# A nanobody at the helical surface of ribonuclease VapC

The starting design was a 119-residue nanobody that sat with all three of its binding loops (CDRs) against a largely helical patch of ribonuclease VapC from Campylobacterota.

Target sequence: MMVYLDTNVLIYASVNQGTEKKRQALDLIERLIDSETLMLSTLVLQEFVFTLAKLKISNEIIKRDSDFYFGFVGVEYDYGTLREAVDSCCQGDSCKNINDIIHLYLAQKSKCKKLITFDKDFKKLAPPSTLKIEILS

Starting nanobody: QVQLVESGGGLVQPGGSLRLSCAASGSISRFNRIGWYRQAPGEQRESVASMYRRGGEYYADSVKGRFTISRDNAKNTVALQMNSLKPEDTAVYYCHALRIRSGELLEYWGQGTQVTVSS

Predicted complex (target, then binder):
């Protein structure tokens, strides 16, 4: 069973924004790697690099950590995924959440059973019934 | 305390081959990512090749088709077979590994081994 991680899990694992969440994120990632269930996407890596750059993290650390996480990328978004996400967000007035909607489609496309995030708002995006959303606190 | 020890460097003519080996004081299966970086004088370190615990390999574009990373489970080592060597491959080659353990991302470097490609 594959488990899709939202970008903020990787952000907490790389940036000390609170000792508890960093440890929680790294423990989760370790467990998913050990059980061979970790799913990351190209969008997660793109957002990860962008966000670390915004937080002024050095290129050396960005490269080291992204090199590590690239080994667990198993799905990429394409034209069709983006088009479906745009159609969806325009019907539901949720286009500010376009990237999160794409994460949901990618988790579904890669047949993940669970998506894990620190973002409470993920539940408000009407996820597919086949995908369980786990919110970390 | 994990130590990485490289071997197999040396002087070779262009077109020649070398095989680098990296031994760990503990099992190499502990590392989530292990592989090779290199650094030429005046340059930044660059990733050359690596492998992940559950499979998958990475190669820099400059070495694809010429270099092969492999695991030797019997010797508990990771090797880099370098074929068709060029003067541009001259560098110190470092074994490098990453591991997540107990809420930390741990990074390990070897001491490096010199590879010189010159006629």
């Amino acid at each position: 069973m594959m488990v899709y991680l939202d970008t903020n899990v990787l952000i907490y694992a790389s940036v000390n924004q609170g000792t508890e969440k960093k440890r929680q994120a790294l423990d989760l990632i370790e467990r998913l790697i050990d059980s061979e269930t970790l799913m990351l996407s190209t969008l997660v890596l793109q957002e990860f690099v962008f966000t670390l750059a915004k937080l002024k993290i050095s290129n050396e650390i960005i490269k080291r950590d992204s090199d590590f996480y690239f080994g667990f990328v198993g799905v990429e978004y394409d034209y069709g995924t983006l088009r479906e996400a745009v159609d969806s967000c325009c019907q539901g007035d949720s286009c500010k959440n376009i990237n999160d909607i794409i994460h949901l489609y990618l988790a579904q496309k890669s047949k993940c059973k669970k998506l894990i995030t620190f973002d409470k708002d993920f539940k408000k995006l009407a996820p597919p019934s086949t995908l369980k959303i786990e919110i970390l606190s | 305390q994990v130590q990485l020890v490289e071997s197999g460097g040396g002087l070779v003519q262009p077109g020649g081959s070398l095989r680098l080996s990296c031994a760990a004081s503990g099992s190499i299966s502990r590392f989530n990512r292990i592989g090779w970086y290199r650094q030429a004088p005046g340059e930044q370190r660059e990733s050359v090749a690596s492998m992940y615990r559950r499979g998958g390999e990475y190669y820099a574009d400059s070495v694809k088709g010429r270099f092969t990373i492999s695991r030797d489970n019997a010797k508990n080592t990771v090797a880099l077979q370098m074929n068709s060597l060029k003067p541009e491959d001259t560098a110190v080659y470092y074994c490098h590994a990453l591991r997540i353990r107990s809420g930390e991302l741990l990074e390990y470097w070897g001491q490096g081994t010199q590879v010189t490609v010159s006629s």

Residues are numbered sequentially along each chain, not by an antibody scheme. The nanobody's Asn32 and Arg33 in CDR1, and Leu98 and Ile100 in CDR3, gathered around target Phe68. In CDR2, Tyr52 and Arg54 hydrogen-bonded to the target's backbone. Salt bridges joined nanobody Arg53 to target Asp34, and nanobody Glu107 to target Arg64.

Every structure and effect on binding described here was computed, not measured. Each round edited the reference, meaning the best nanobody so far, and its edits were carried forward only if predicted binding improved.

## The CDR3 loop

Round 1 combined Leu98Asp and Ile100Ser. Leu98 had rested on target Arg64 and Phe68, and Ile100 on target Leu26, Ile29, Glu30 and Phe68. The prediction was greatly reduced binding. The nanobody could no longer be placed reliably, probably because small polar side chains made poor partners for this mostly hydrophobic patch.

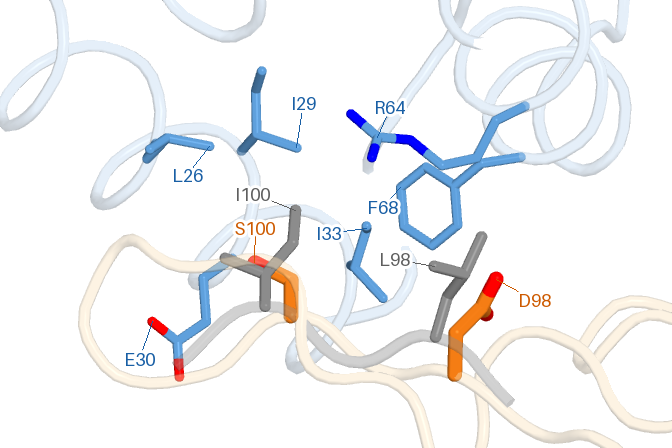
Leu98Asp and Ile100Ser, with old side chains in gray, new ones in orange, and target residues including Leu26, Ile29 and Phe68 in blue. Here and below, any dashes link polar atoms that lie close in one sampled model; the text follows the consensus of the predictions, so the two can differ.

Round 2 paired Gly103Ala with Leu105Pro. The backbone of Gly103 had hydrogen-bonded to target Asp27, while Leu105 had only grazed target Leu26, Arg64, Asp65 and Phe68. The pair weakened predicted binding severely and left no dependable model of the complex. Both edits restricted backbone freedom, so either might have distorted the loop.

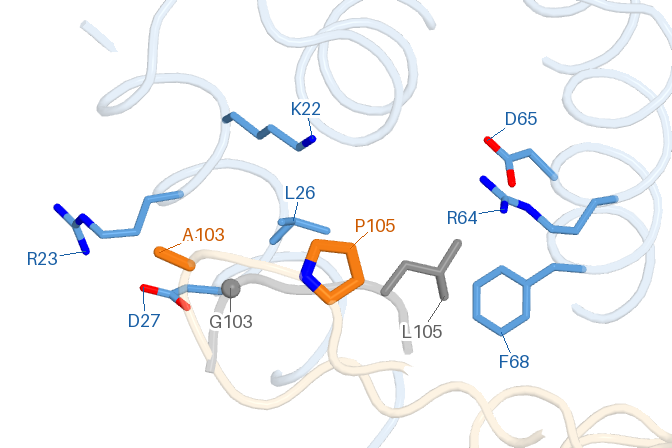
Gly103Ala and Leu105Pro, with target Leu26, Asp27, Asp65 and Phe68.

## The CDR2 and CDR3 flanks

Round 3 introduced Tyr52His and Arg54Tyr. Tyr52 had bonded to the backbone of target Asp67 and lain against Gly71; Arg54 had bonded to the backbone of target Leu38 and touched Glu36 and Phe72. What the edits produced was weaker predicted binding. His52 bonded to the backbone of target Phe68 instead, and Tyr54 met target Ile33, Glu36 and Phe72 without a hydrogen bond. The added packing may not have repaid the loss of the original bonds.

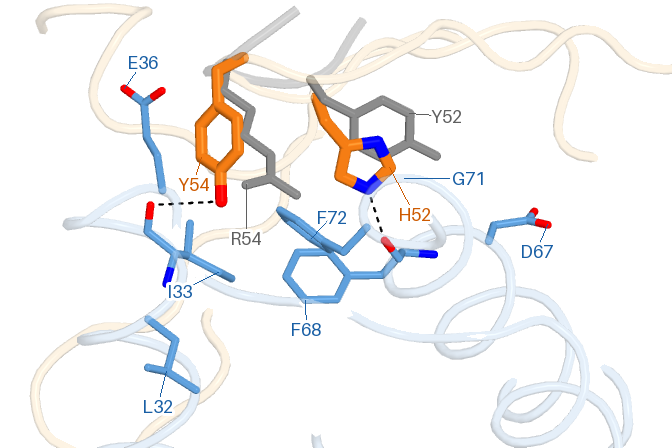
Tyr52His and Arg54Tyr, with target Ile33, Glu36, Asp67, Phe68 and Phe72.

Round 4 made the single edit Leu105Ala, shortening the side chain that skirted target Leu26, Arg64, Asp65 and Phe68. It was instructive because it badly impaired predicted binding. No reliable arrangement emerged, which the leucine's faint contacts did not explain. Its bulk may have supported the shape of CDR3.

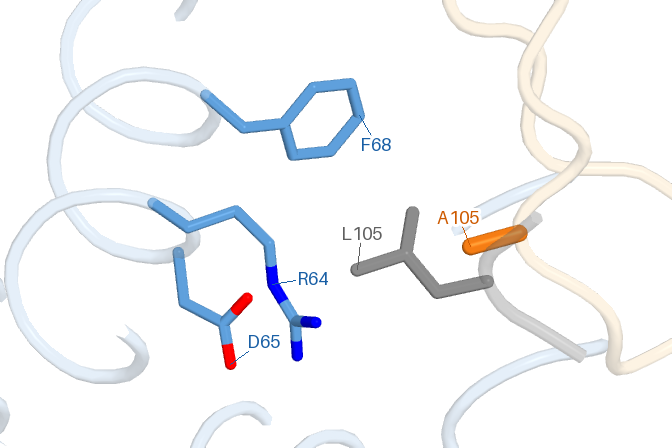
Leu105Ala, with target Arg64, Asp65 and Phe68.

Round 5 combined Leu105Ala with Ile100Leu, altering the side chain that covered target Leu26, Ile29, Glu30 and Phe68. The computed result was much reduced binding, again without a trustworthy placement. Leu105Ala had done as much alone, so little could be learned about Leu100.

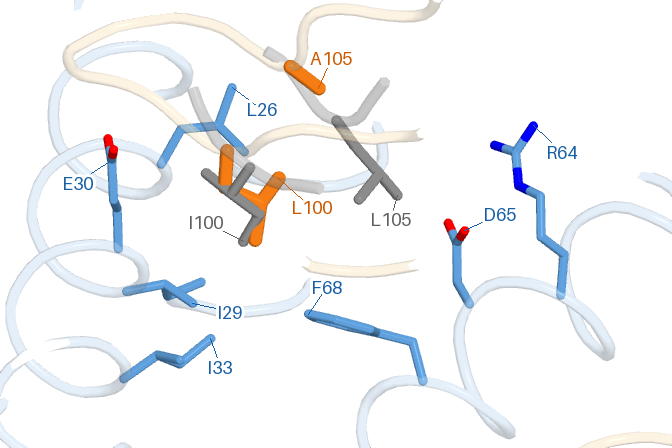
Ile100Leu and Leu105Ala, with target Leu26, Ile29, Asp65 and Phe68.

## CDR1 and its neighboring loops

Round 6 tested Arg33Leu with Ser102Leu. Arg33 had lain across target Asp67 and Phe68, and Ser102 had brushed target Arg23, Asp27 and Glu30. The edits had essentially no effect on predicted binding and were not kept. Leu33 retained both partners, and the backbone of Leu102 bonded to target Glu30. Leucine plausibly stood in for the hydrocarbon stem of arginine.

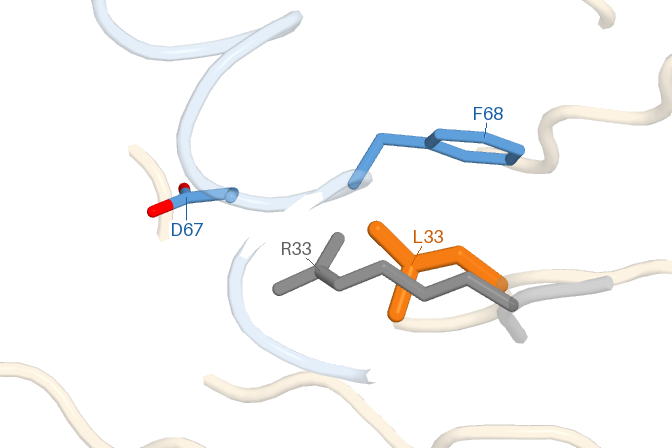
Arg33Leu, with target Asp67 and Phe68.

Round 7 trimmed that same side chain over target Asp67 and Phe68 with Arg33Ala. What this produced was weaker modelled binding. Ala33 still touched target Phe68 but fell short of Asp67. Together with round 6, this suggested that reach mattered more than charge here.

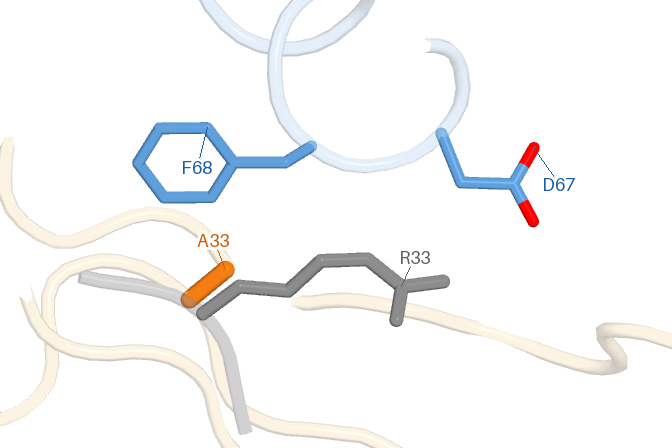
Arg33Ala, with target Asp67 and Phe68.

Round 8 joined Asn32Trp to Arg54Asn. Asn32 had touched target Phe68, and Arg54 had extended to target Glu36, Leu38 and Phe72. The pair merited attention because it severely impaired predicted binding. The complex was too uncertain to read contacts from. Tryptophan may have crowded target Phe68, although this round alone could not separate the edits.

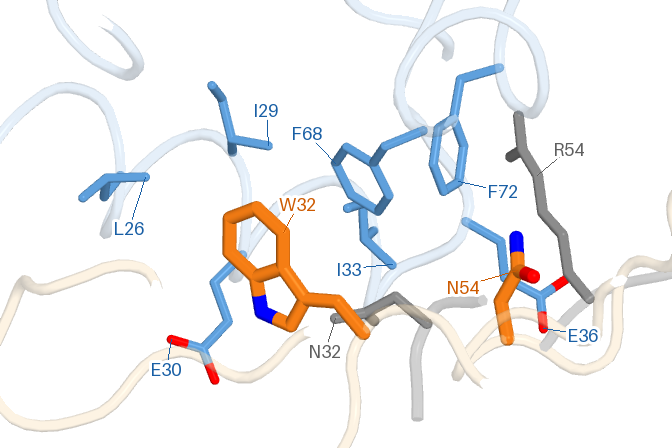
Asn32Trp and Arg54Asn, with target Ile33, Glu36, Phe68 and Phe72.

## Around target Phe72 and Glu30

Round 9 made Tyr52Thr and Arg54Tyr, replacing the residues bonded to the target backbone at Asp67 and Leu38. The prediction was sharply reduced binding. Tyr54 bonded to the backbone of target Leu32, Thr37 and Leu38, and nanobody Asn32 gained contact with target Ile33. Thr52, however, touched target Gly71 and Phe72 without reaching Asp67. Since round 3 also carried Tyr54, threonine appeared to be a poorer substitute than histidine, perhaps because it was too short to bond to the helix.

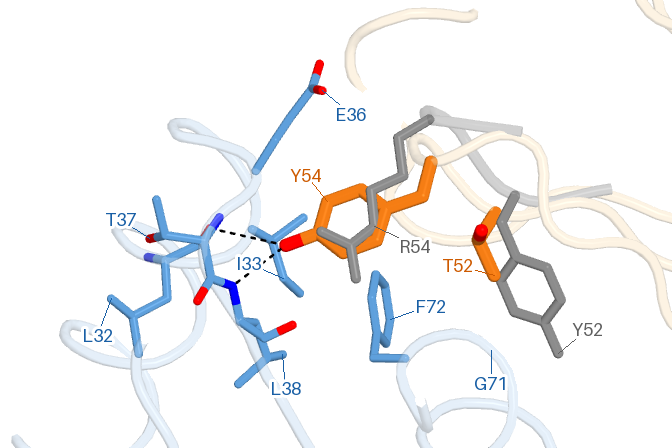
Tyr52Thr and Arg54Tyr, with target Leu32, Thr37, Leu38, Gly71 and Phe72.

Round 10 combined Ile100Leu and Arg101Lys. Ile100 had covered the patch from target Leu26 to Phe68, whereas Arg101 had scarcely met target Glu30. The edits left predicted binding about the same and were set aside. Leu100 lost target Leu26, and the backbones of Ser102 and Gly103 bonded to target Glu30, with Gly103 releasing target Asp27. Nanobody Arg33 traded its contact with target Phe68 for a salt bridge to Asp67. Gains and losses seemed to cancel.

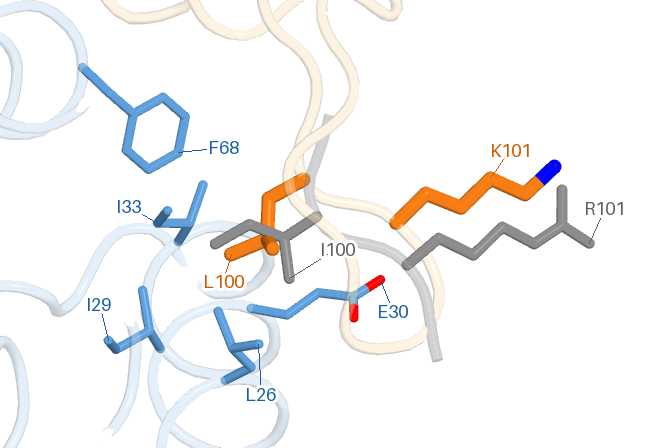
Ile100Leu and Arg101Lys, with target Leu26, Ile29, Glu30 and Phe68.

Round 11 tested Arg54Asn alone, removing the arginine that reached target Glu36, Leu38 and Phe72. What it produced was tighter predicted binding, and this design became the reference. Asn54 bonded to the backbone of target Gly71, and Tyr52 gained contact with target Phe68. A short amide may have secured nearby backbone at less cost than ordering a flexible arginine. The result also pointed to Trp32 as the likely problem in round 8.

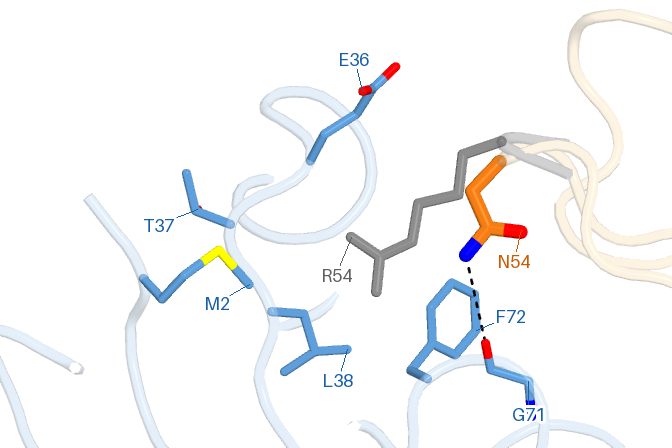
Arg54Asn, with target Glu36, Leu38, Gly71 and Phe72.

## Along the target helix bearing Phe68

Round 12 introduced Arg33Phe and Ile100Arg. Both old residues had touched target Phe68, with Arg33 also on target Asp67 and Ile100 on target Leu26, Ile29 and Glu30. The pair was informative because it greatly impaired modelled binding. Phe33 lost target Phe68, and Arg100 lost target Ile29 and Glu30. Although contacts appeared elsewhere, the hydrogen bond from Tyr52 and the salt bridge from Arg53 disappeared. A charge in the hydrophobic patch, a rigid ring at position 33, or both may have shifted the nanobody.

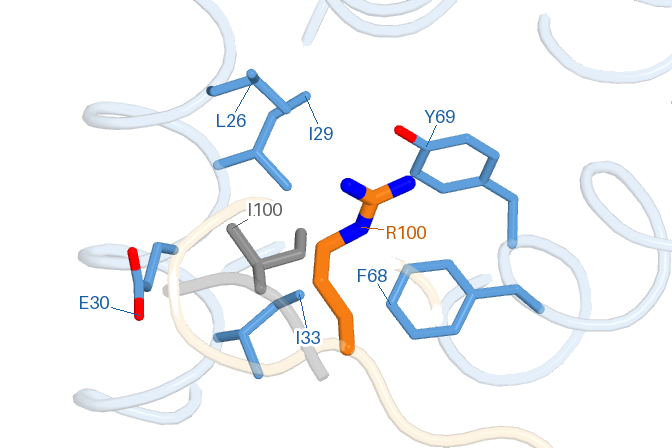
Ile100Arg, with target Leu26, Ile29, Glu30 and Phe68.

Round 13 paired Leu98Ala with Leu105Gln. Leu98 had pressed against target Arg64 and Phe68, while Leu105 had lightly touched target Leu26, Arg64 and Asp65. The prediction was enhanced binding, and both edits entered the reference. Ala98 kept only target Phe68, Gln105 settled against target Leu26 and hydrogen-bonded to Asp65, and Arg33 gained a bond to the backbone of target Asp67. Unlike alanine or proline at position 105, glutamine offered both length and a polar tip. That was a plausible source of the gain, though neither edit was tested alone.

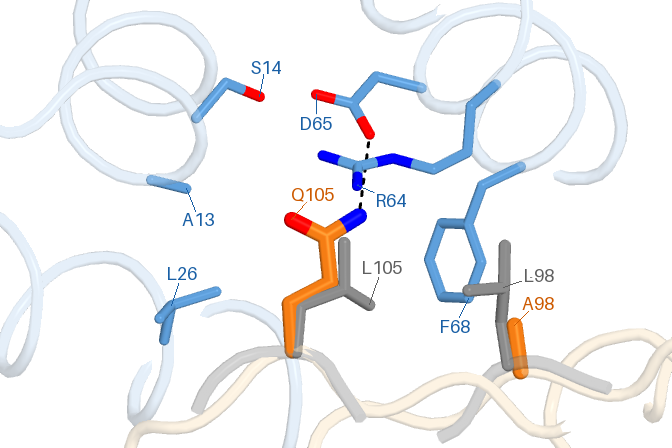
Leu98Ala and Leu105Gln, with target Leu26, Arg64, Asp65 and Phe68.

Round 14 made Tyr52Phe and Asn54Leu. The old side chains had bonded to the target backbone at Asp67 and Gly71, respectively. The edits weakened predicted binding greatly. Phe52 touched only target Gly71, Leu54 touched target Glu36, and both bonds vanished, as did the one from Arg33. Similar shapes apparently could not replace the hydroxyl and amide groups.

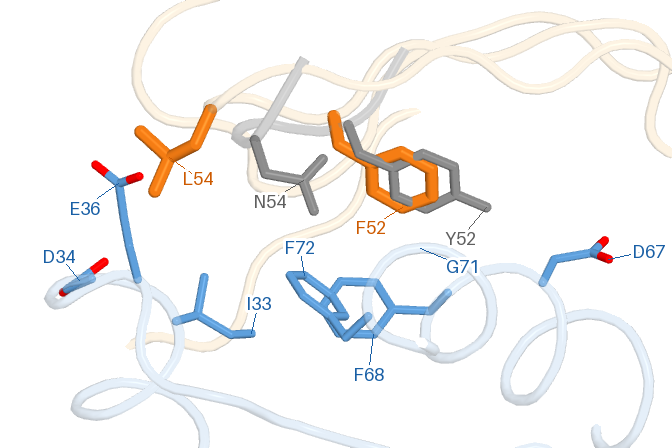
Tyr52Phe and Asn54Leu, with target Glu36, Asp67, Gly71 and Phe72.

## The target surface from Leu26 to Glu36

Round 15 combined Asn54Arg and Ile100Leu. Asn54 had bonded to target Gly71, and Ile100 had rested on target Leu26, Ile29, Glu30 and Phe68. What they produced was weaker computed binding. Leu100 kept all those partners, but Arg54 merely touched target Glu36, and Asn32 lost a contact with target Ile33. Given rounds 10 and 11, the lost asparagine bond was the likelier cause.

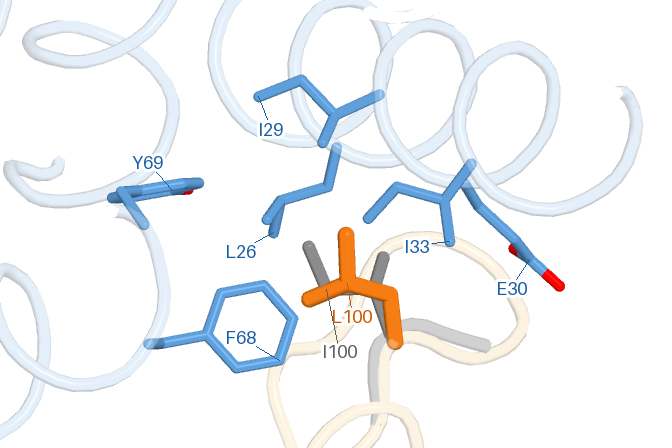
Ile100Leu, with target Leu26, Ile29, Glu30 and Phe68.

Round 16 tested Arg53Asn with Ser102Asn. Arg53 had formed a salt bridge with target Asp34, and in this reference the backbone of Ser102 had bonded to target Arg23 and Glu30. The pair deserved notice because it improved predicted binding, and it was carried forward. Asn53 only skimmed target Ile33 and Phe72, Asn102 kept just the bond to target Glu30, and Asn32 lost target Ile33. These contacts did not explain the gain, but the salt bridge appeared dispensable.

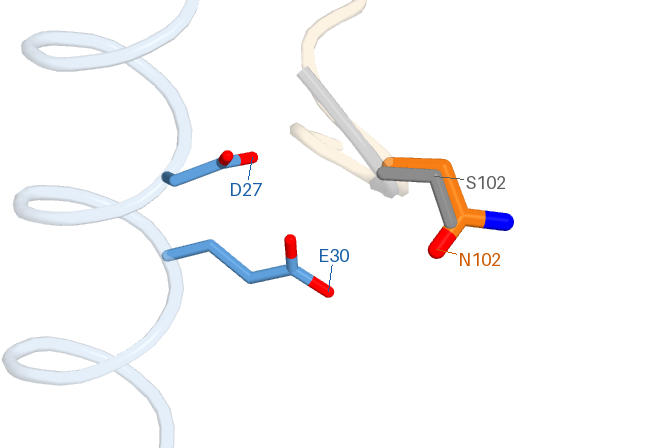
Ser102Asn, with target Asp27 and Glu30.

## The interface as a whole

The best design came from round 16 and carried Arg53Asn, Arg54Asn, Leu98Ala, Ser102Asn and Leu105Gln. Its predicted binding was far better than that of the start, and its interface was modelled with confidence.

Final nanobody: QVQLVESGGGLVQPGGSLRLSCAASGSISRFNRIGWYRQAPGEQRESVASMYNNGGEYYADSVKGRFTISRDNAKNTVALQMNSLKPEDTAVYYCHAARIRNGEQLEYWGQGTQVTVSS

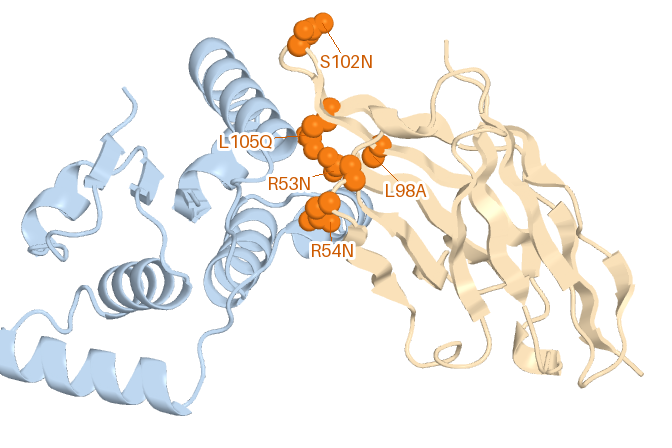
The final complex, with the target in pale blue, the nanobody in pale orange, and side chains that differ from the start as orange spheres.

The predictions favored a binder that enclosed target Phe68, using a compact Asn32, a side chain with the reach of arginine or leucine at 33, and an aliphatic residue at 100, where no substitute bettered isoleucine. Alanine sufficed at 98 when accompanied by Gln105, which reached target Leu26 and Asp65.

Around this center they favored polar anchors: Tyr52 and Asn54 on the target backbone at Asp67 and Gly71, and the backbone of residues 102 and 103 on target Glu30 and Asp27. Framework Tyr37 bonded to target Asp67 and Glu107 paired with target Arg64, though neither was edited.

The predictions disfavored alanine at 33 or 105, and preferred asparagine to arginine at 54. On the weaker evidence of paired edits, they also argued against tryptophan at 32, aspartate at 98, serine or arginine at 100, stiffening CDR3, and stripping the hydrogen-bonding groups from positions 52 and 54.